Scientist: The target is a PfkB domain-containing carbohydrate kinase from Bacillales, possibly just one domain: MSEDYIKQAKAILISGTALAKSPSREAVFVALDYARKHQVTIIFDVDYRPYTWQSEEETSIYYNLAAEKSDLIIGTREEFDMMEKLTVDGPSNDESTANKWFSHHAKIVIIKHGGEGSIAYTKDGLSHRGGHF

The starting binder is a 64-residue minibinder: MKRLSSEQIRKKLKKKLGEDLDIEDMTPDQFVALVEALREVMEEEGRKIFAFKIDGSKITPIEA

In silico complex, binder last:
């Protein structure tokens, strides 16, 4: 993919499944670099599929690297728990998760809770369930 | 016929979602539904698609 193809977009959506193997893994990070350079919105859908990965440690490393660059991150509570697994202290809850990513580039973190629905957290401290964000 | 056009992606999404969604005016639940529908498109295409470019109403695949 070319820099020109990316720079003309309003947003790109990256799936975590693309991070499991080369060469798509490297292509994702090249695309993220182009998107950041040209202020294209980065949407990261964690999409954890355990069978595609060699280990949870490798998974967590690459998911955290992608999330650090992202403007909007979507994942289940369980997916965020997995990403946080290498952290030896710190509460695993929606607010602490969202605040972590707000300290990087994220403006919005969407956390899916299965049958309880999804909650969008914004950097200004608002949370939204089923509303505009 | 090796890659999906924006129109083919839009048709797949409409079938999966039951409606056309306005990407620029979505609730969080609608956005989650869109993202999950795009996951299904990736699976149907044998995961040769690793990302999507979004440009207004157009969604086009990014392939490895």
């Amino acid at each position: 993919m070319s820099e020109d193809y990316i720079k003309q977009a309003k947003a790109i959506l990256i799936s975590g499944t693309a991070l499991a193997k080369s060469p798509s893994r490297e292509a994702v990070f090249v695309a993220l670099d182009y998107a950041r350079k040209h202020q294209v919105t980065i949407i990261f859908d964690v999409d954890y599929r355990p069978y595609t990965w060699q280990s949870e440690e490798e998974t967590s490393i690459y998911y955290n690297l992608a999330a650090e660059k992202s403007d909007l991150i979507i994942g289940t509570r369980e997916e965020f728990d997995m990403m946080e697994k290498l952290t030896v202290d710190g509460p695993s809850n929606d607010e602490s998760t969202a605040n972590k990513w707000f300290s990087h580039h994220a403006k919005i973190v969407i956390i899916k809770h299965g049958g309880e629905g999804s909650i969008a957290y914004t950097k200004d401290g608002l949370s939204h369930r089923g509303g505009h964000f | 016929m090796k890659r999906l056009s924006s129109e083919q992606i839009r048709k797949k999404l409409k079938k999966k979602l039951g409606e056309d969604l306005d990407i620029e005016d979505m609730t969080p639940d609608q956005f989650v539904a869109l993202v999950e529908a795009l996951r299904e498109v990736m699976e149907e295409e044998g995961r040769k698609i690793f990302a999507f470019k979004i440009d207004g109403s157009k969604i086009t695949p990014i392939e490895a």

How does it sit?

Colleague: Its second helix lies across the target's Leu13, Ile43, Leu72 and Ile74, forming salt bridges with Asp45, Asp47, Arg49 and Lys112. Its first strand pairs with the target's backbone at Lys10, Ala11 and Leu13. All structures and outcomes here are computed predictions, untested by experiment.

Scientist: Call the best design so far the template. Substituted residues are the binder's, and those they touch are the target's. Do Phe31Tyr, Arg47Glu and Asp55His together do anything to binding? Phe31 packs against Ile43, Leu72, Ile74 and Ile110, Arg47 hydrogen-bonds to Thr17, and Asp55 grazes Gln8 and Lys10.

Colleague: Yes, they're predicted to weaken it. Tyr31 loses Ile74 and Ile110, and Glu47 has no lasting contact, though His55 bonds to Gln8's backbone. A hydroxyl may suit that greasy patch poorly, but no substitution is isolated.

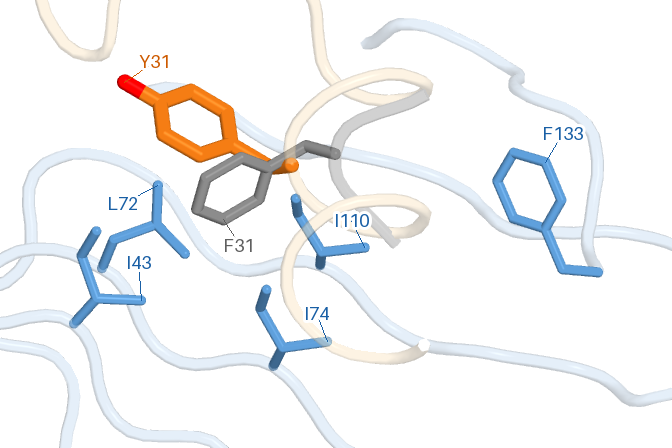
Phe31Tyr near the target's Ile43, Leu72, Ile74 and Ile110, with the old side chain gray, the new one orange and target residues blue. Dashes in these pictures mark polar contacts in a single prediction; only those that persist from model to model count as bonds in the text.

Scientist: Could Ala51Gly, in the first strand, cost the binder some grip? Ala51 rests against Ile14.

Colleague: No, the predicted grip tightens, making this the template. Gly51 only brushes Leu13 and Ile14, but the binder's Phe50 gains a backbone hydrogen bond with Ser15. Removing the methyl probably lets the strands pair further.

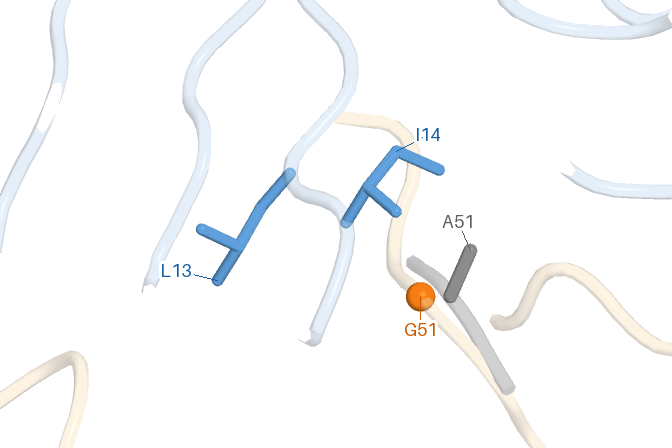
Ala51Gly beside the target's Leu13 and Ile14.

Scientist: Should I worry about Val35Thr with Phe50Ile? Val35 touches Asp45 and Ile74. Phe50 contacts Ile14, Ala18, Ala27 and Val28.

Colleague: No, they seem to leave modelled binding alone, so the template stays. Thr35 loses Ile74, while Ile50 trades Ile14 for Ser24 and keeps the backbone bond. Both could be neutral, or they could cancel.

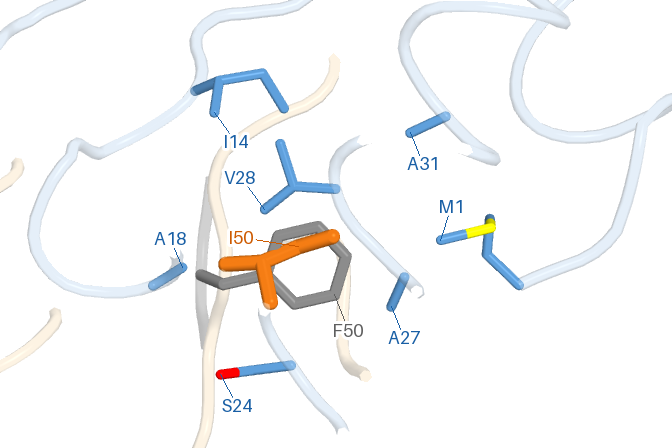
Phe50Ile among the target's Ile14, Ala18, Ser24, Ala27 and Val28.

Scientist: Does Asp25Leu do anything? That loop residue now just skims His132.

Colleague: Yes, it sharply weakens predicted binding. Leu25 makes no steady contact, which hardly explains so large a drop. Perhaps the aspartate shapes the turn into the second helix.

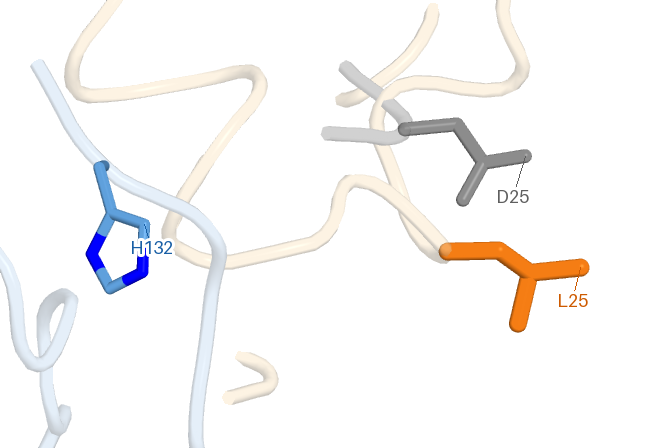
Asp25Leu near the target's His132.

Scientist: Could Leu38Asn loosen the grip? Leu38, in the second helix, lightly touches Leu13.

Colleague: Yes, the computed grip loosens greatly. Asn38 sits against Leu13, and the binder's Arg47 loses Thr17. Asparagine is polar and a poor helix former, so it likely suits neither that neighbor nor the helix.

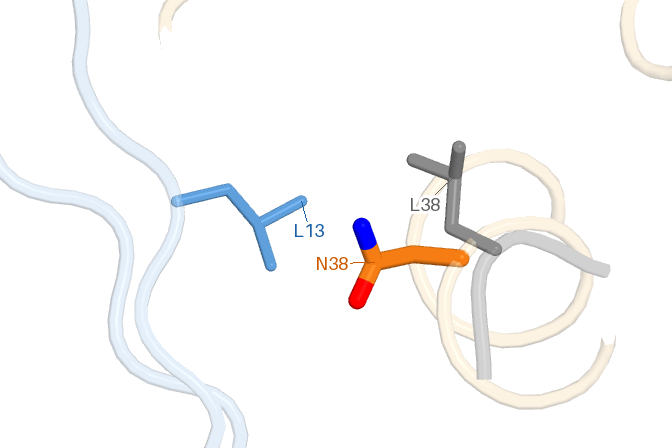
Leu38Asn beside the target's Leu13.

Scientist: Might Pro28Ala with Ala37Val wreck binding? Early in that helix, Pro28 rests on Ala120 and His128. Ala37 has no regular partner.

Colleague: Binding is predicted to worsen. Ala28 swaps that packing for a backbone bond to Gly131, Val37 stays out of contact, and the binder's Glu36 loses its salt bridge to Lys112. Either substitution might unsettle the helix.

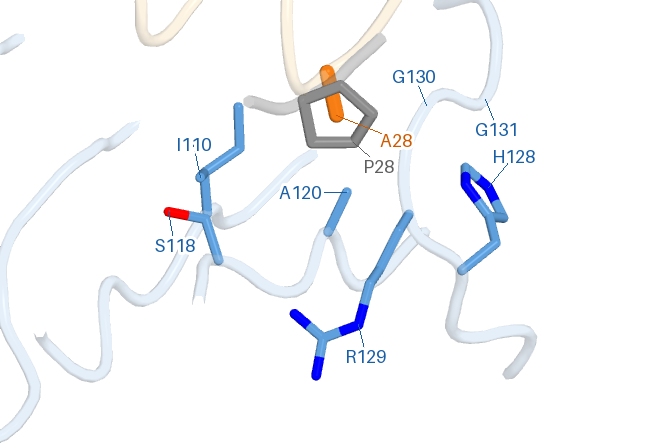
Pro28Ala near the target's Ala120, His128 and Gly131.

Scientist: Does Val32Ile with Phe50Ile change anything? Val32 meets Ile74 and Lys112, and Phe50 still lies against Ile14, Ala18, Ala27 and Val28.

Colleague: Yes, predicted binding strengthens, and both enter the template. Ile32 packs against Ile74 and Ile110, while Ile50 contacts Ala18, Ser24, Ala27 and Val28. The extra carbon at 32 may fill the hydrophobic patch better, though neither substitution appears alone.

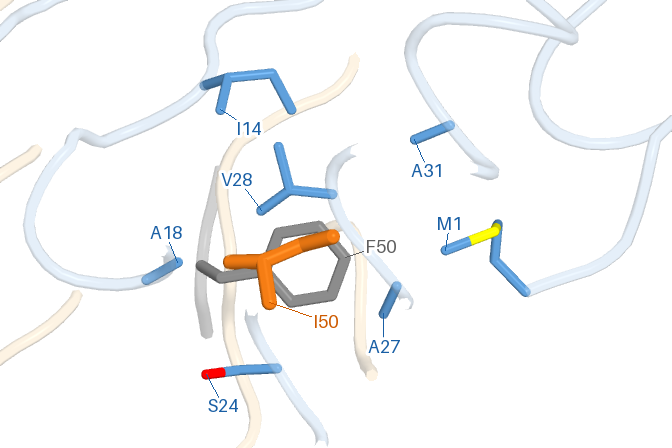
Phe50Ile with the target's Ala18, Ser24, Ala27 and Val28.

Scientist: Could Leu38Pro, Asp55Glu and Glu63Phe cost some grip? Leu38 now packs against Leu13, Asp55 grazes Gln8 and Lys10, and Glu63 brushes Met1.

Colleague: Yes, a great deal in the prediction. All three new residues make only glancing contact, and the binder's Pro28 and Met42 lose packing. Proline disrupts backbone hydrogen bonding in mid-helix, making it the likeliest suspect.

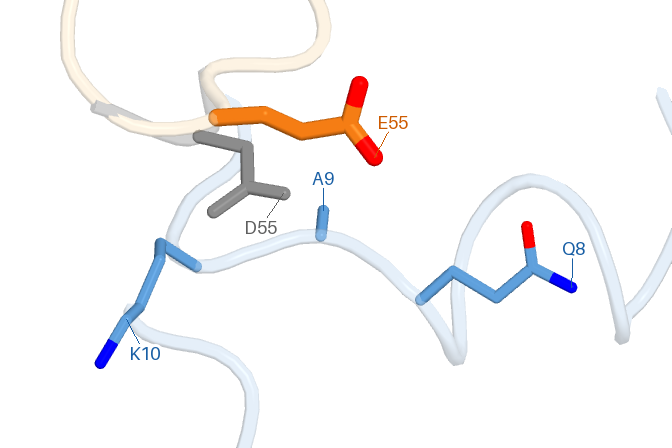
Asp55Glu near the target's Gln8, Ala9 and Lys10.

Scientist: Should Arg39Ala with Lys53Ala worry me? Arg39 forms salt bridges with Asp45 and Asp47. Lys53 bonds to Tyr5's backbone and leans on Tyr5 and Ala9.

Colleague: Yes, binding is expected to suffer. Both alanines scarcely reach the target, and those polar links vanish. That plausibly explains the decline, though their shares are unknown.

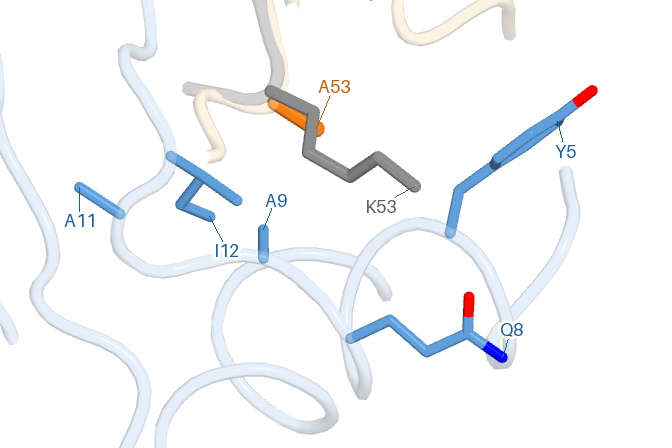
Lys53Ala near the target's Tyr5, Gln8 and Ala9.

Scientist: Does Glu24Asp do anything at all? That loop glutamate forms a salt bridge with Lys10.

Colleague: Not really, it's predicted to be neutral, so the template stays. Asp24 keeps the bridge, so the shorter acid apparently reaches well enough.

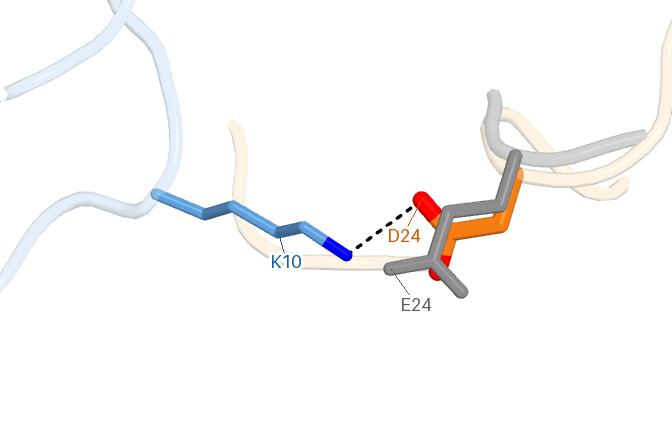
Glu24Asp beside the target's Lys10.

Scientist: Could Met42Arg cost any grip? Met42, late in the second helix, sits against Ser15.

Colleague: No, the modelled grip stays as before, as does the template. Arg42 keeps Ser15 and hydrogen-bonds to Thr17, but the binder's Glu24 loses Lys10, perhaps offsetting the gain.

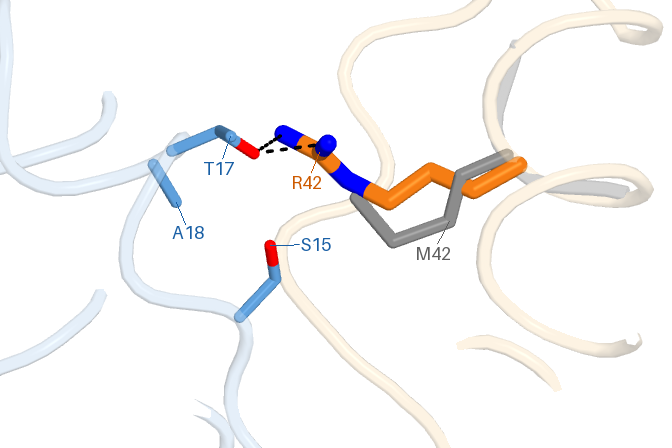
Met42Arg near the target's Ser15, Thr17 and Ala18.

Scientist: Might Ile50Arg wreck binding? Ile50 bonds to Ser15's backbone and nestles among Ala18, Ser24, Ala27 and Val28.

Colleague: Yes, predicted binding is far worse. No reliable pose emerges, so the new contacts are unknown. A mostly nonpolar hollow that accepts phenylalanine or isoleucine probably can't accommodate a charge.

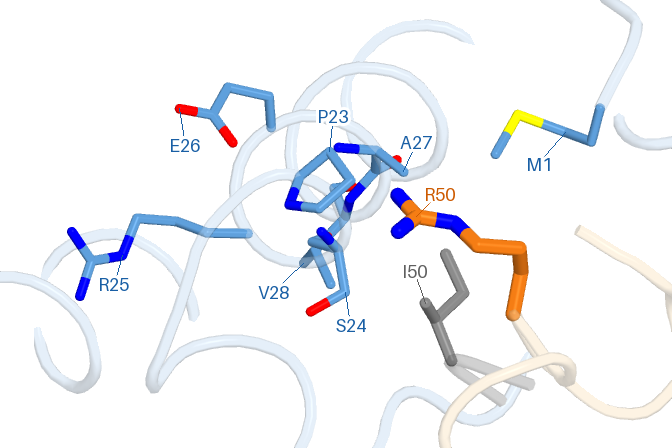
Ile50Arg laid onto the template's pose, near the target's Ser24, Ala27 and Val28.

Scientist: Do Met26Leu, Met42Arg and Asp55Val together affect binding? Met26 skims His132, Met42 rests on Ser15, and Asp55 grazes Gln8 and Lys10.

Colleague: Yes, they're computed to strengthen it, and all three join the template. Arg42 hydrogen-bonds to both Ser15 and Thr17, Leu26 has no stable contact, and Val55 remains peripheral. Met42Arg alone is neutral, so the others or the combination seem to matter, perhaps because valine favors strands.

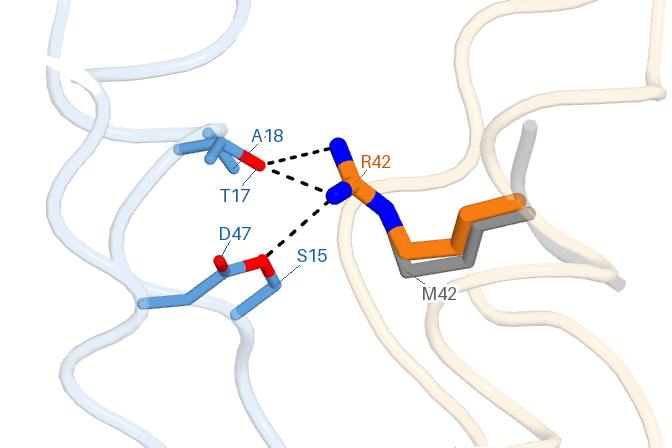
Met42Arg with the target's Ser15, Thr17, Ala18 and Asp47.

Scientist: Could Pro28Ala with Val35Ser cost some grip? Pro28 now lies against Gly131, His132 and Phe133, and Val35 against Asp45.

Colleague: Yes, the predicted grip loosens badly. Ala28 merely brushes Ile110 and Ala120, while Ser35 keeps Asp45. Losing the ring's packing and shrinking residue 35 may both contribute.

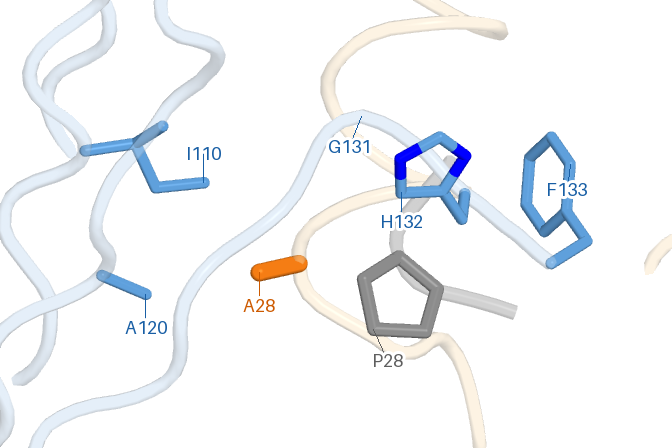
Pro28Ala near the target's Ile110, Ala120, Gly131, His132 and Phe133.

Scientist: Should I worry about Arg3Ala, Pro28Ile and Leu38Glu? Arg3 touches Tyr5, Pro28 contacts Gly131 through Phe133, and Leu38 meets Leu13.

Colleague: Yes, binding is expected to fall steeply. Ala3 loses Tyr5, and Ile28 shifts to Ala120, His128 and Gly130, keeping Phe133. Glu38 retains Leu13 but brings negative charge near Asp45. Repulsion is plausible, though any of the three could contribute.

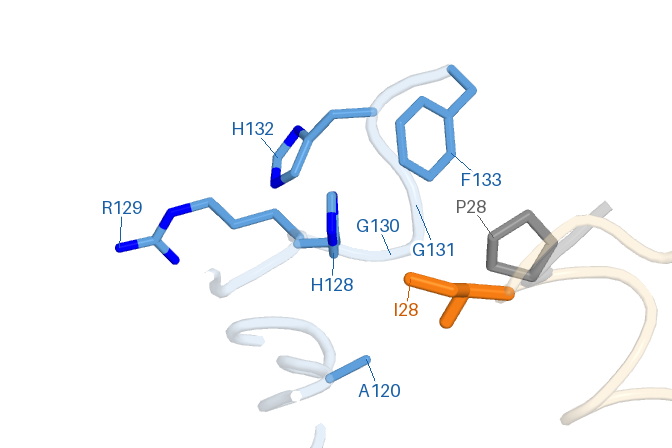
Pro28Ile near the target's Ala120, His128, Gly130 and Phe133.

Scientist: Does Asp22Glu with Val35Ser do anything? Asp22 is in a loop with no steady partner, and Val35 touches Asp45.

Colleague: Yes, the pair weakens modelled binding. Glu22 stays out of contact and Ser35 keeps Asp45, but the binder's Phe31 loses Ile110 and its Glu36 loses Lys112. Serine may be too small to seat the helix, whereas threonine keeps valine's shape, but that effect isn't isolated.

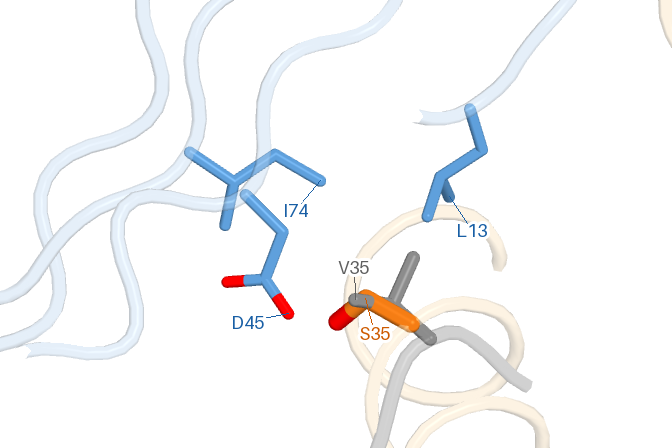
Val35Ser near the target's Leu13, Asp45 and Ile74.

Scientist: Could Glu43Arg, Val55Ala and Ala64Thr loosen the grip? Glu43 forms a salt bridge with Arg49, Val55 brushes Gln8 through Lys10, and Ala64 touches Ser24.

Colleague: No, the predicted grip holds about level, so the template stays. Arg43 puts like charge near Arg49, Ala55 remains peripheral, and Thr64 adds Ala27. The bridge may be dispensable, or its loss compensated.

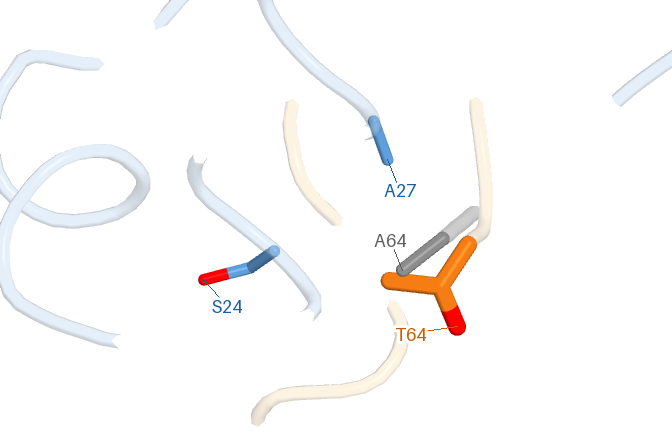
Ala64Thr beside the target's Ser24 and Ala27.

Scientist: Which design is best overall?

Colleague: The one carrying Met26Leu, Val32Ile, Met42Arg, Phe50Ile, Ala51Gly and Asp55Val. It's predicted to bind far better than the start, with a confidently modelled interface: MKRLSSEQIRKKLKKKLGEDLDIEDLTPDQFIALVEALREVREEEGRKIIGFKIVGSKITPIEA

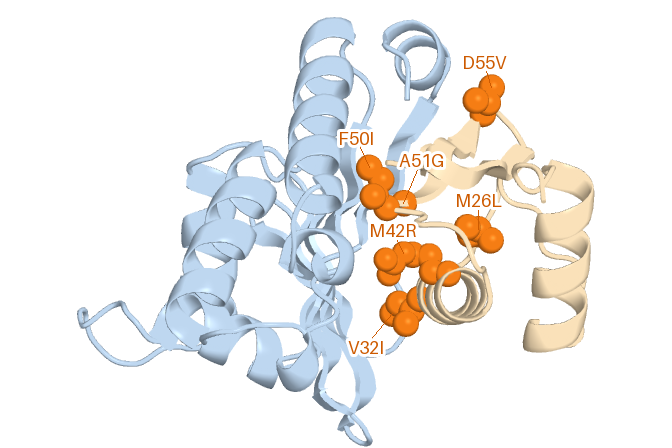
The final complex, with the target pale blue, the binder pale orange and side chains that differ from the start as orange spheres.

Scientist: So what does this target want from a binder?

Colleague: The predictions favor a hydrophobic helix face, with the binder's Phe31 and Ile32 over the target's patch of Ile43, Leu72, Ile74 and Ile110, and Leu38 against Leu13. They favor proline at 28, something valine-sized at 35, and arginine at 39 facing the target's Asp45 and Asp47.

Along the binder's strand, they favor backbone pairing with the target, a nonpolar side chain at 50, glycine at 51, and lysine at 53 reaching the target's Tyr5. Binder position 24 takes either acid, and 42 takes methionine or arginine.

The clearest things to avoid are arginine at 50, asparagine at 38 and leucine in place of Asp25. Tyrosine at 31, serine at 35, proline or glutamate at 38, and replacements for Pro28, Arg39 or Lys53 also look unfavorable, though that evidence comes only from combined substitutions.